Interviewer: The target is a TetR/AcrR family transcriptional regulator from Bacteroidota, with this sequence: MKSFTRKEEIIKVAAALFREKGYNAVTMRDIAAAMDIKAASLYNHINGKQEILENVIMQVANEFTEAVESVFIKRKEDGCVIDDLRTIIRKHIDITLKYSHALPSLTQDWMHLKEPVKAKFLMMRENYENRFRELIRIGMWQGEIKRIHPEVVLFSILSTLQTLYLWQEKRGRLEENVLKNDMTDVLIQGIIQLPPYLE

The starting minibinder is: FLYDYISGKFEEFEKFRKNEFGKFSPEQKKSAYSLFKNSAKIIFNFAKDSGKLSDEELKKLKDQMESVLKKLEDEL

In silico complex, binder last:
């Protein structure tokens, strides 16, 4: 039998409400009502809305961190940077679709985090972005990626990926592989440096 | 909430245009414009297809998106 802990269930329900209404607008009573339980039952497992937000954001932030670091651990110095970027983008999409209930909190609600968790999240986000920047710069140096300002490339890819959670609400699970492959191809085609004989 | 989120994305494009775009070479401007145009259209279409925005909100977002893209295009 597959089951979530009660705390994990509370976090998932609350994250979905945060996505729909924003963190400030959601109350503990709203969360209890969505689960068809009493508010007192929530407090048996969690201390309040801030603890929920911390768990929502940090669970997903850890997944992104592990994904990008796994690519860097496996990559070869003389390897294809475009392939490494494709792998990271595909992992990013997988995490986005797995945690679609929580993704907007990482981009919108993180400002509501209290210290020291807020500082830790911001550091993790910056490190994730720096890993992208590193690959982009290596690819440009090696002639694989067009010489575009790295921040333009990073912004374009991440801004697009950050809205992807809306896809899962409309399209359903059966189109996930098509979305992943086609989105990755579209993002990569915009930055790939073609050999001169193919121009 | 969704409106402000999407509008914020287009505001980030505008801020980048104001602060950084003019520093690019002509070739860099063409490449950056192409990436921004593609990203902006995908972002708008995801927002439109969500079903969570009114026709008025979608028109405002579309106008905002097109305004930023036109300014970028004019700087090419």
């Amino acid at each position: 039998m597959k089951s979530f802990t009660r705390k994990e269930e509370i976090i998932k329900v609350a994250a979905a409400l945060f996505r729909e209404k924003g963190y400030n607008a959601v109350t503990m009573r709203d969360i209890a009502a969505a689960m068809d339980i009493k508010a007192a039952s929530l407090y048996n497992h969690i201390n309040g809305k801030q603890e929920i937000l911390e768990n929502v954001i940090m669970q997903v932030a850890n997944e992104f961190t592990e994904a990008v670091e796994s690519v860097f651990i496996k990559r070869k110095e003389d390897g294809c940077v475009i392939d490494d970027l494709r792998t990271i983008i595909r992992k990013h999409i997988d995490i986005t679709l797995k945690y679609s209930h929580a993704l907007p909190s990482l981009t919108q609600d993180w400002m509501h985090l209290k210290e020291p968790v807020k500082a830790k999240f911001l550091m993790m986000r910056e490190n994730y972005e720096n890993r992208f920047r590193e690959l982009i710069r290596i690819g440009m140096w090696q002639g694989e990626i067009k010489r575009i300002h790295p921040e333009v490339v990073l912004f374009s890819i991440l801004s697009t990926l950050q809205t992807l959670y809306l896809w899962q609400e409309k399209r359903g699970r059966l189109e996930e592989n098509v979305l992943k492959n086609d989105m990755t191809d579209v993002l990569i085609q915009g930055i790939i440096q073609l050999p001169p004989y193919l121009e | 909430f969704l409106y402000d989120y999407i509008s914020g994305k287009f505001e980030e494009f505008e801020k980048f245009r104001k602060n950084e775009f003019g520093k690019f070479s002509p070739e860099q401007k063409k490449s950056a414009y192409s990436l921004f145009k593609n990203s902006a259209k995908i972002i708008f279409n995801f927002a439109k297809d969500s079903g969570k925005l009114s026709d008025e909100e979608l028109k405002k977002l579309k106008d905002q998106m097109e305004s930023v893209l036109k300014k970028l295009e004019d700087e090419l």

Designer: All structures and binding effects here come from computation, not measurement.

Interviewer: The first trial puts phenylalanine in place of Glu12, in the binder's first helix. What happens?

Designer: Computed binding goes up sharply, and this becomes the working design. Both side chains lie against the target's Phe155, but an aromatic ring probably suits that nonpolar neighbour much better than a charged carboxylate does.

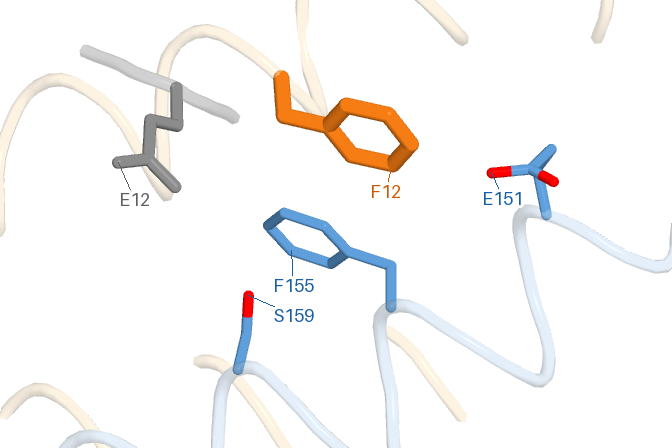
Phenylalanine (orange) in place of Glu12 (gray), with target residues Glu151, Phe155 and Ser159 (blue). Dashes in these pictures mark polar contacts in a single prediction; the description keeps to bonds found in a majority of the models.

Interviewer: What about serine in place of Phe1, at the binder's tip, with alanine in place of Ser39, in its second helix?

Designer: The pair comes out ahead in the prediction, and both are kept. Position 1 largely lets go of the target's Thr107 and Gln108. Position 39 trades hydrogen bonds to the target's Ser156 backbone and Thr160 for simple contact with Ser156. Alanine's preference for helices may help, but either mutation could be responsible.

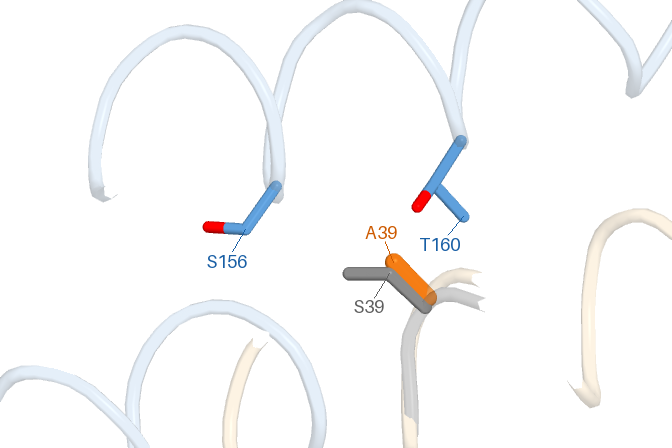
Alanine in place of Ser39, with target residues Ser156 and Thr160.

Interviewer: And tyrosine in place of Phe46, with glutamate in place of Asp49, late in the second helix?

Designer: That is expected to be a much weaker binder, so neither stays. Tyr46 still meets the target's Thr163, Leu164 and Met183 but loses Trp167, while Glu49 loses a hydrogen bond to the target's Gln168. The added hydroxyl may be unwelcome in that largely nonpolar pocket, though the two effects cannot be separated.

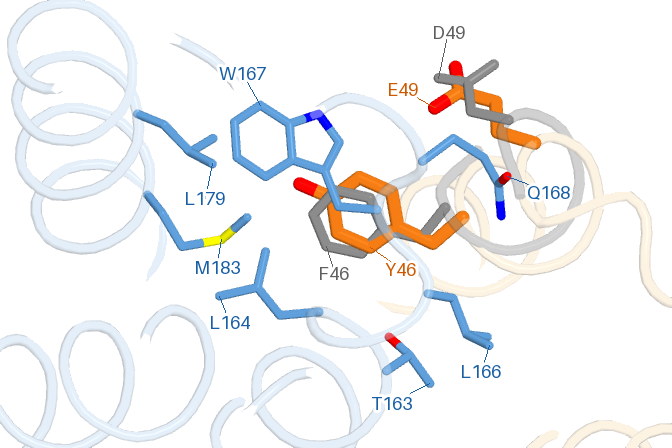
Tyrosine in place of Phe46 and glutamate in place of Asp49, with target residues including Leu164, Trp167, Gln168 and Met183.

Interviewer: Next is glycine in place of Lys9 and phenylalanine in place of Leu35, one in each helix.

Designer: This variant is far less likely to bind, by the model, and cannot be placed reliably on the target. In the working design, Lys9 hydrogen-bonds to the target's Gln162, and Leu35 nestles among its Ile148, Val152, Gly190 and Ile191. Glycine removes that bonding side chain and may loosen the helix, while phenylalanine may be too bulky.

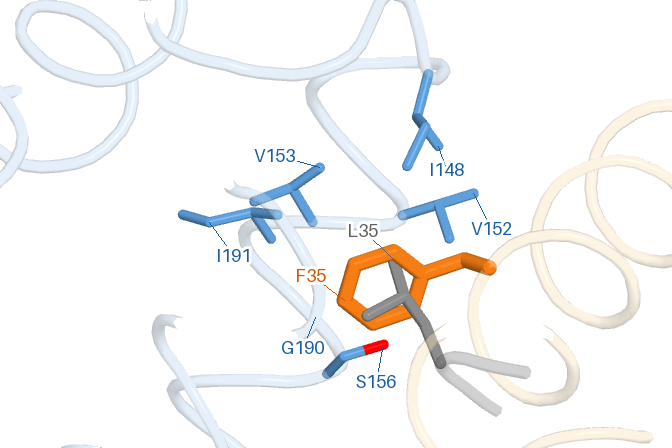
Phenylalanine in place of Leu35, with target residues including Ile148, Val152, Gly190 and Ile191.

Interviewer: How does isoleucine in place of Phe13, in the first helix, fare?

Designer: It is predicted to be beneficial and joins the working design. Isoleucine keeps the contact with the target's Phe155, which now also meets the binder's Lys9, Ala39 and Ile43. A smaller side chain may let both helices settle around that ring.

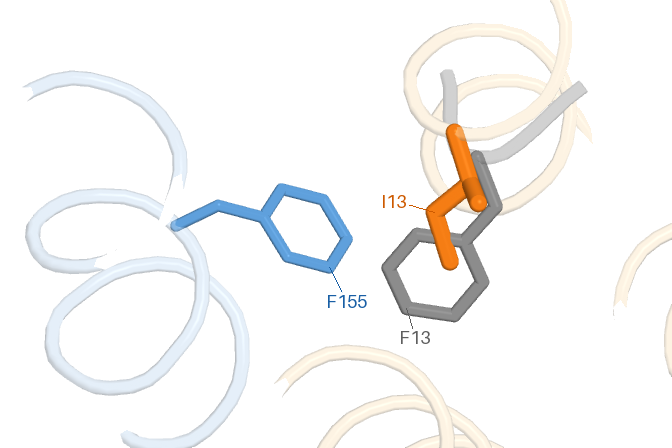
Isoleucine in place of Phe13, with the target's Phe155.

Interviewer: And leucine in place of Phe36, in the second helix?

Designer: Computed binding is about the same, so Phe36 stays. Both side chains reach the target's Val152 and Phe155, suggesting that a sizeable nonpolar group suffices here.

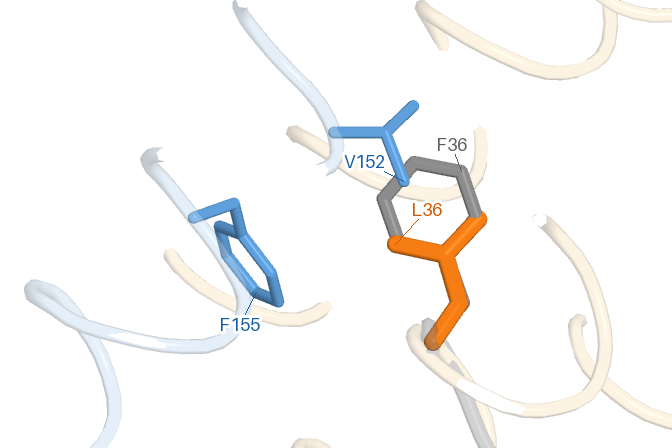
Leucine in place of Phe36, with target residues Val152 and Phe155.

Interviewer: What of histidine in place of Ile13, together with glutamine in place of Leu35?

Designer: They come out far behind in the prediction, with no trustworthy bound arrangement. Ile13 normally covers the target's Phe155, and Leu35 its Val152. Polar replacements probably suit those greasy surfaces poorly, although neither is tested alone.

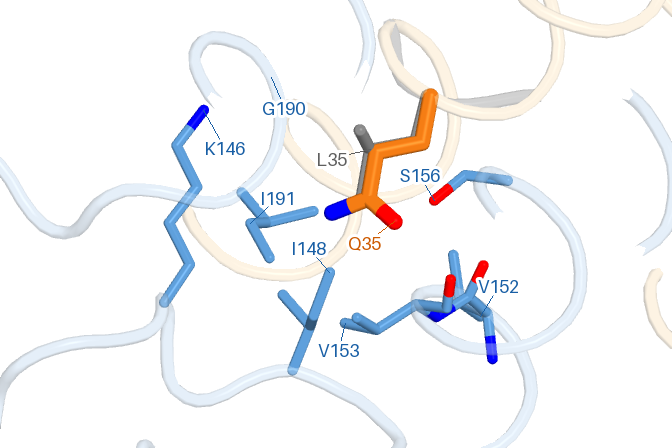
Glutamine in place of Leu35, overlaid on the working design's pose, with target residues including Val152, Ser156 and Gly190.

Interviewer: The next trial has tryptophan in place of Gln28 and asparagine in place of Ile43, both in the second helix.

Designer: Computed binding goes down. Trp28 preserves the hydrogen bond to the target's Arg147 backbone and the contact with Ile148. Asn43 gains hydrogen bonds to the target's Ser159 and Thr163 but loses isoleucine's contacts with Phe155 and Thr160. The new bonds may not repay the lost nonpolar contact, though tryptophan could contribute too.

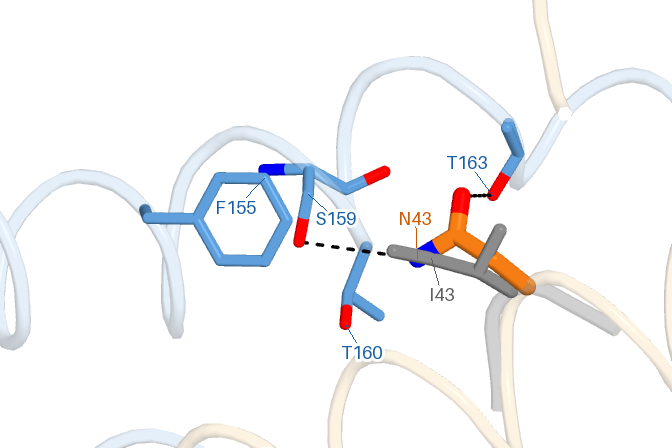
Asparagine in place of Ile43, with target residues Phe155, Ser159, Thr160 and Thr163.

Interviewer: What does glutamate in place of Gln28 do alone?

Designer: It is predicted to be neutral and is not kept. The hydrogen bond to the target's Arg147 backbone disappears, and glutamate only grazes that loop. Either the bond matters little, or new contacts from the binder's Ser31 and Leu35 to the target's Ile148 compensate.

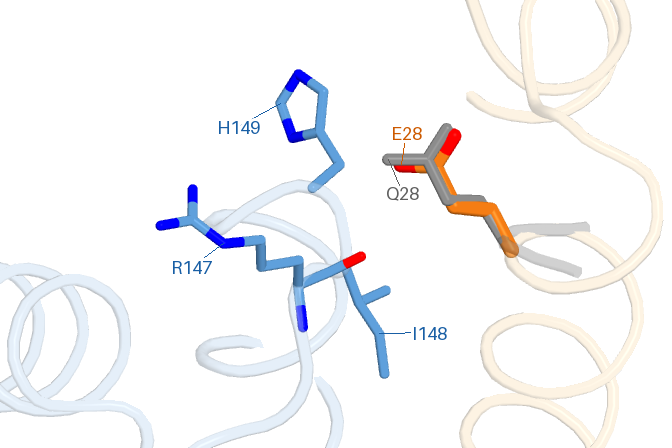
Glutamate in place of Gln28, with target residues Arg147, Ile148 and His149.

Interviewer: And leucine in place of Ser50, at the end of the second helix?

Designer: The result is expected to be a weaker binder. Leucine keeps serine's contact with the target's Leu166 and adds Glu169, but the neighbouring binder residue Asp49 loses its hold on the target's Gln168, including a hydrogen bond. The extra bulk may disturb this edge of the interface.

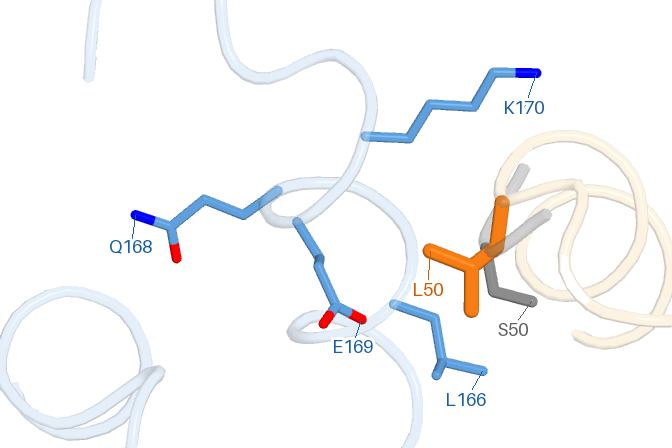
Leucine in place of Ser50, with target residues Leu166, Gln168, Glu169 and Lys170.

Interviewer: How about methionine in place of both Phe16, in the first helix, and Leu35?

Designer: The pair comes out about level in the prediction, leaving the working design unchanged. Met16 keeps the target's His149 and exchanges Val152 for Glu151. Met35 retains the target's Val152 and Ser156 and spreads toward Ile148, Val153 and Ile191. Flexible nonpolar chains seem acceptable, at least together.

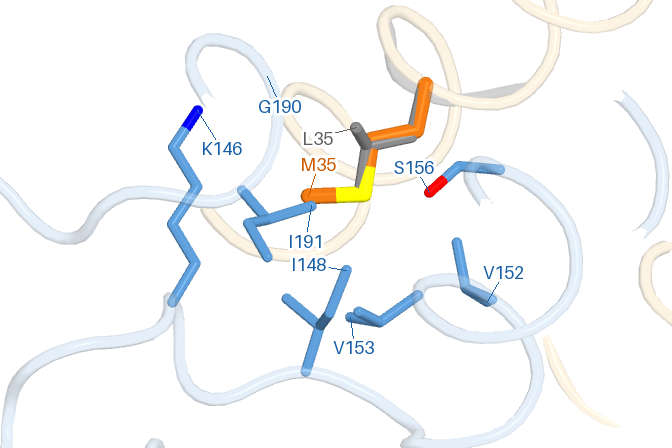
Methionine in place of Leu35, with target residues including Ile148, Val152, Val153 and Ile191.

Interviewer: Now take isoleucine in place of Lys9, with tyrosine in place of Phe24 in the loop between the helices.

Designer: That is predicted to be strongly deleterious. Ile9 keeps the target's Phe155 but loses Ser159, Thr163 and the hydrogen bond to Gln162. Tyr24 leaves the target's Val152 and bonds to its His149 backbone. The binder's Ala39 and Ile43 also lose Phe155. Lysine's reach and polar tip may matter, but the loop mutation could share the blame.

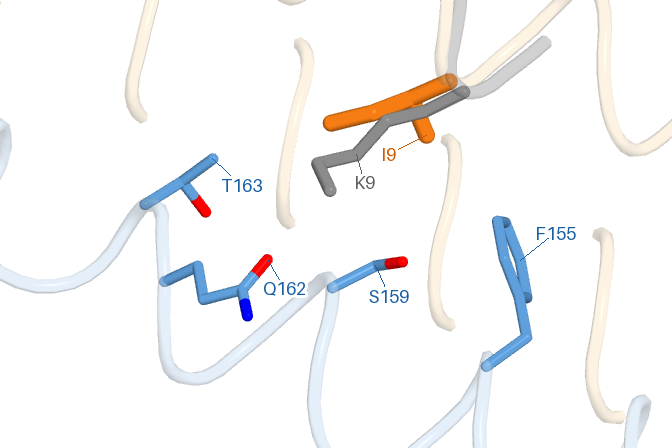
Isoleucine in place of Lys9, with target residues Phe155, Ser159, Gln162 and Thr163.

Interviewer: What happens with valine in place of Ile13?

Designer: Computed binding hardly moves, and Ile13 stays. Valine touches the target's Phe155 just as isoleucine does, consistent with a compact, branched nonpolar side chain being enough.

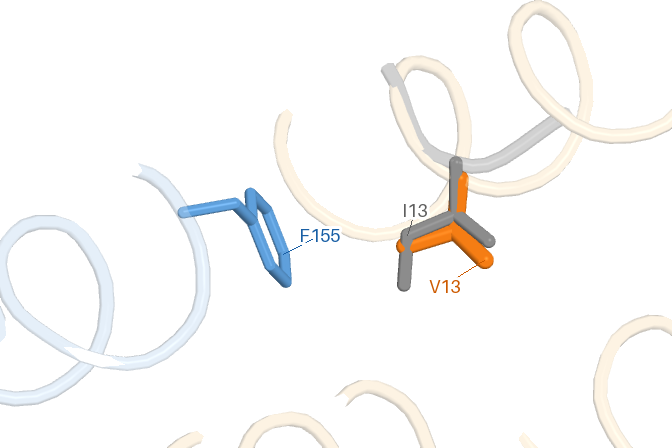
Valine in place of Ile13, with the target's Phe155.

Interviewer: And serine in place of Ala32, in the second helix?

Designer: It is about as likely to bind, by the model, so alanine remains. Both rest against the target's Val152, and serine is probably small enough to fit despite its hydroxyl.

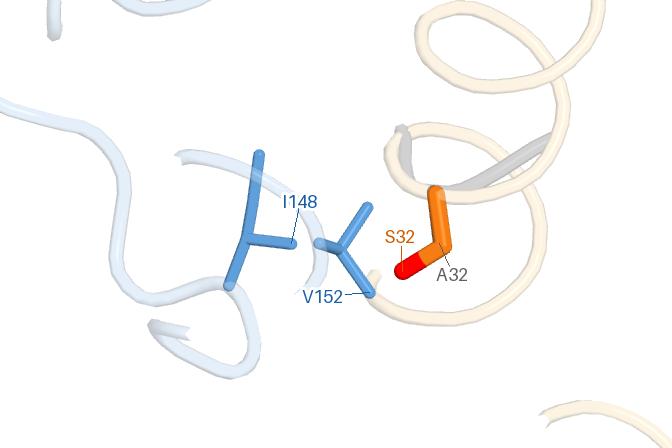
Serine in place of Ala32, with target residues Ile148 and Val152.

Interviewer: What about phenylalanine in place of Leu2, early in the first helix, with lysine in place of Phe46?

Designer: Computed binding falls steeply. Position 2 still touches the target's Leu166. Lys46, however, keeps only the target's Trp167, losing Thr163, Leu164, Leu179 and Met183. Replacing a ring with a charged chain in that pocket is the likelier cause, though this trial does not isolate it.

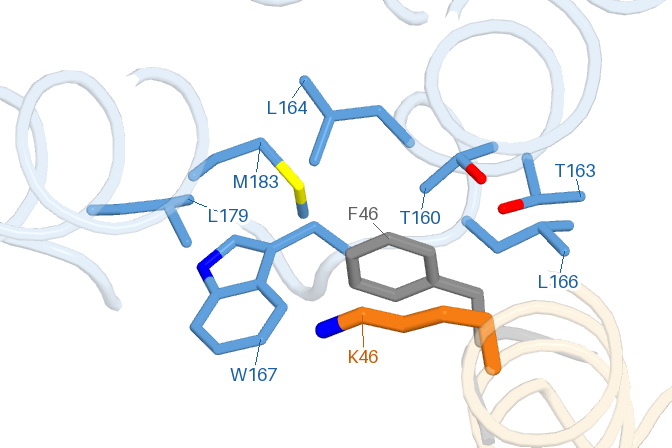
Lysine in place of Phe46, with target residues including Thr163, Leu164, Trp167, Leu179 and Met183.

Interviewer: Which design is best overall?

Designer: The working design, with serine in place of Phe1, phenylalanine in place of Glu12, isoleucine in place of Phe13 and alanine in place of Ser39. It is expected to be a much stronger binder than the start, and its sequence is: SLYDYISGKFEFIEKFRKNEFGKFSPEQKKSAYSLFKNAAKIIFNFAKDSGKLSDEELKKLKDQMESVLKKLEDEL

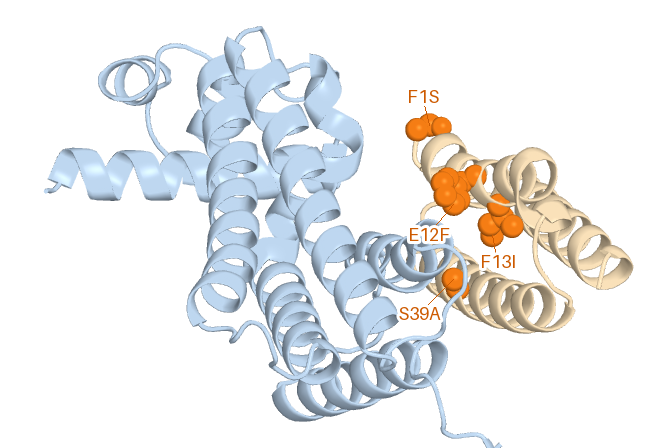
The whole final complex, with the target pale blue, the binder pale orange and side chains that differ from the start as orange spheres.

Interviewer: So what does this target want from a binder?

Designer: The predictions favor nonpolar cover around the target's Phe155: phenylalanine at binder position 12, isoleucine or valine at 13, phenylalanine or leucine at 36, and probably isoleucine at 43. Near the target's Val152, they accept a small residue at binder position 32 and leucine or methionine at 35.

Paired mutations also point, less firmly, to keeping the binder's Phe46 in the pocket lined by the target's Leu164, Trp167 and Met183, and the binder's Lys9 within reach of the target's Gln162. The predictions argue against extra bulk at binder position 50, and against polar or charged groups at 12, 13, 35, 43 and 46, even where they add hydrogen bonds.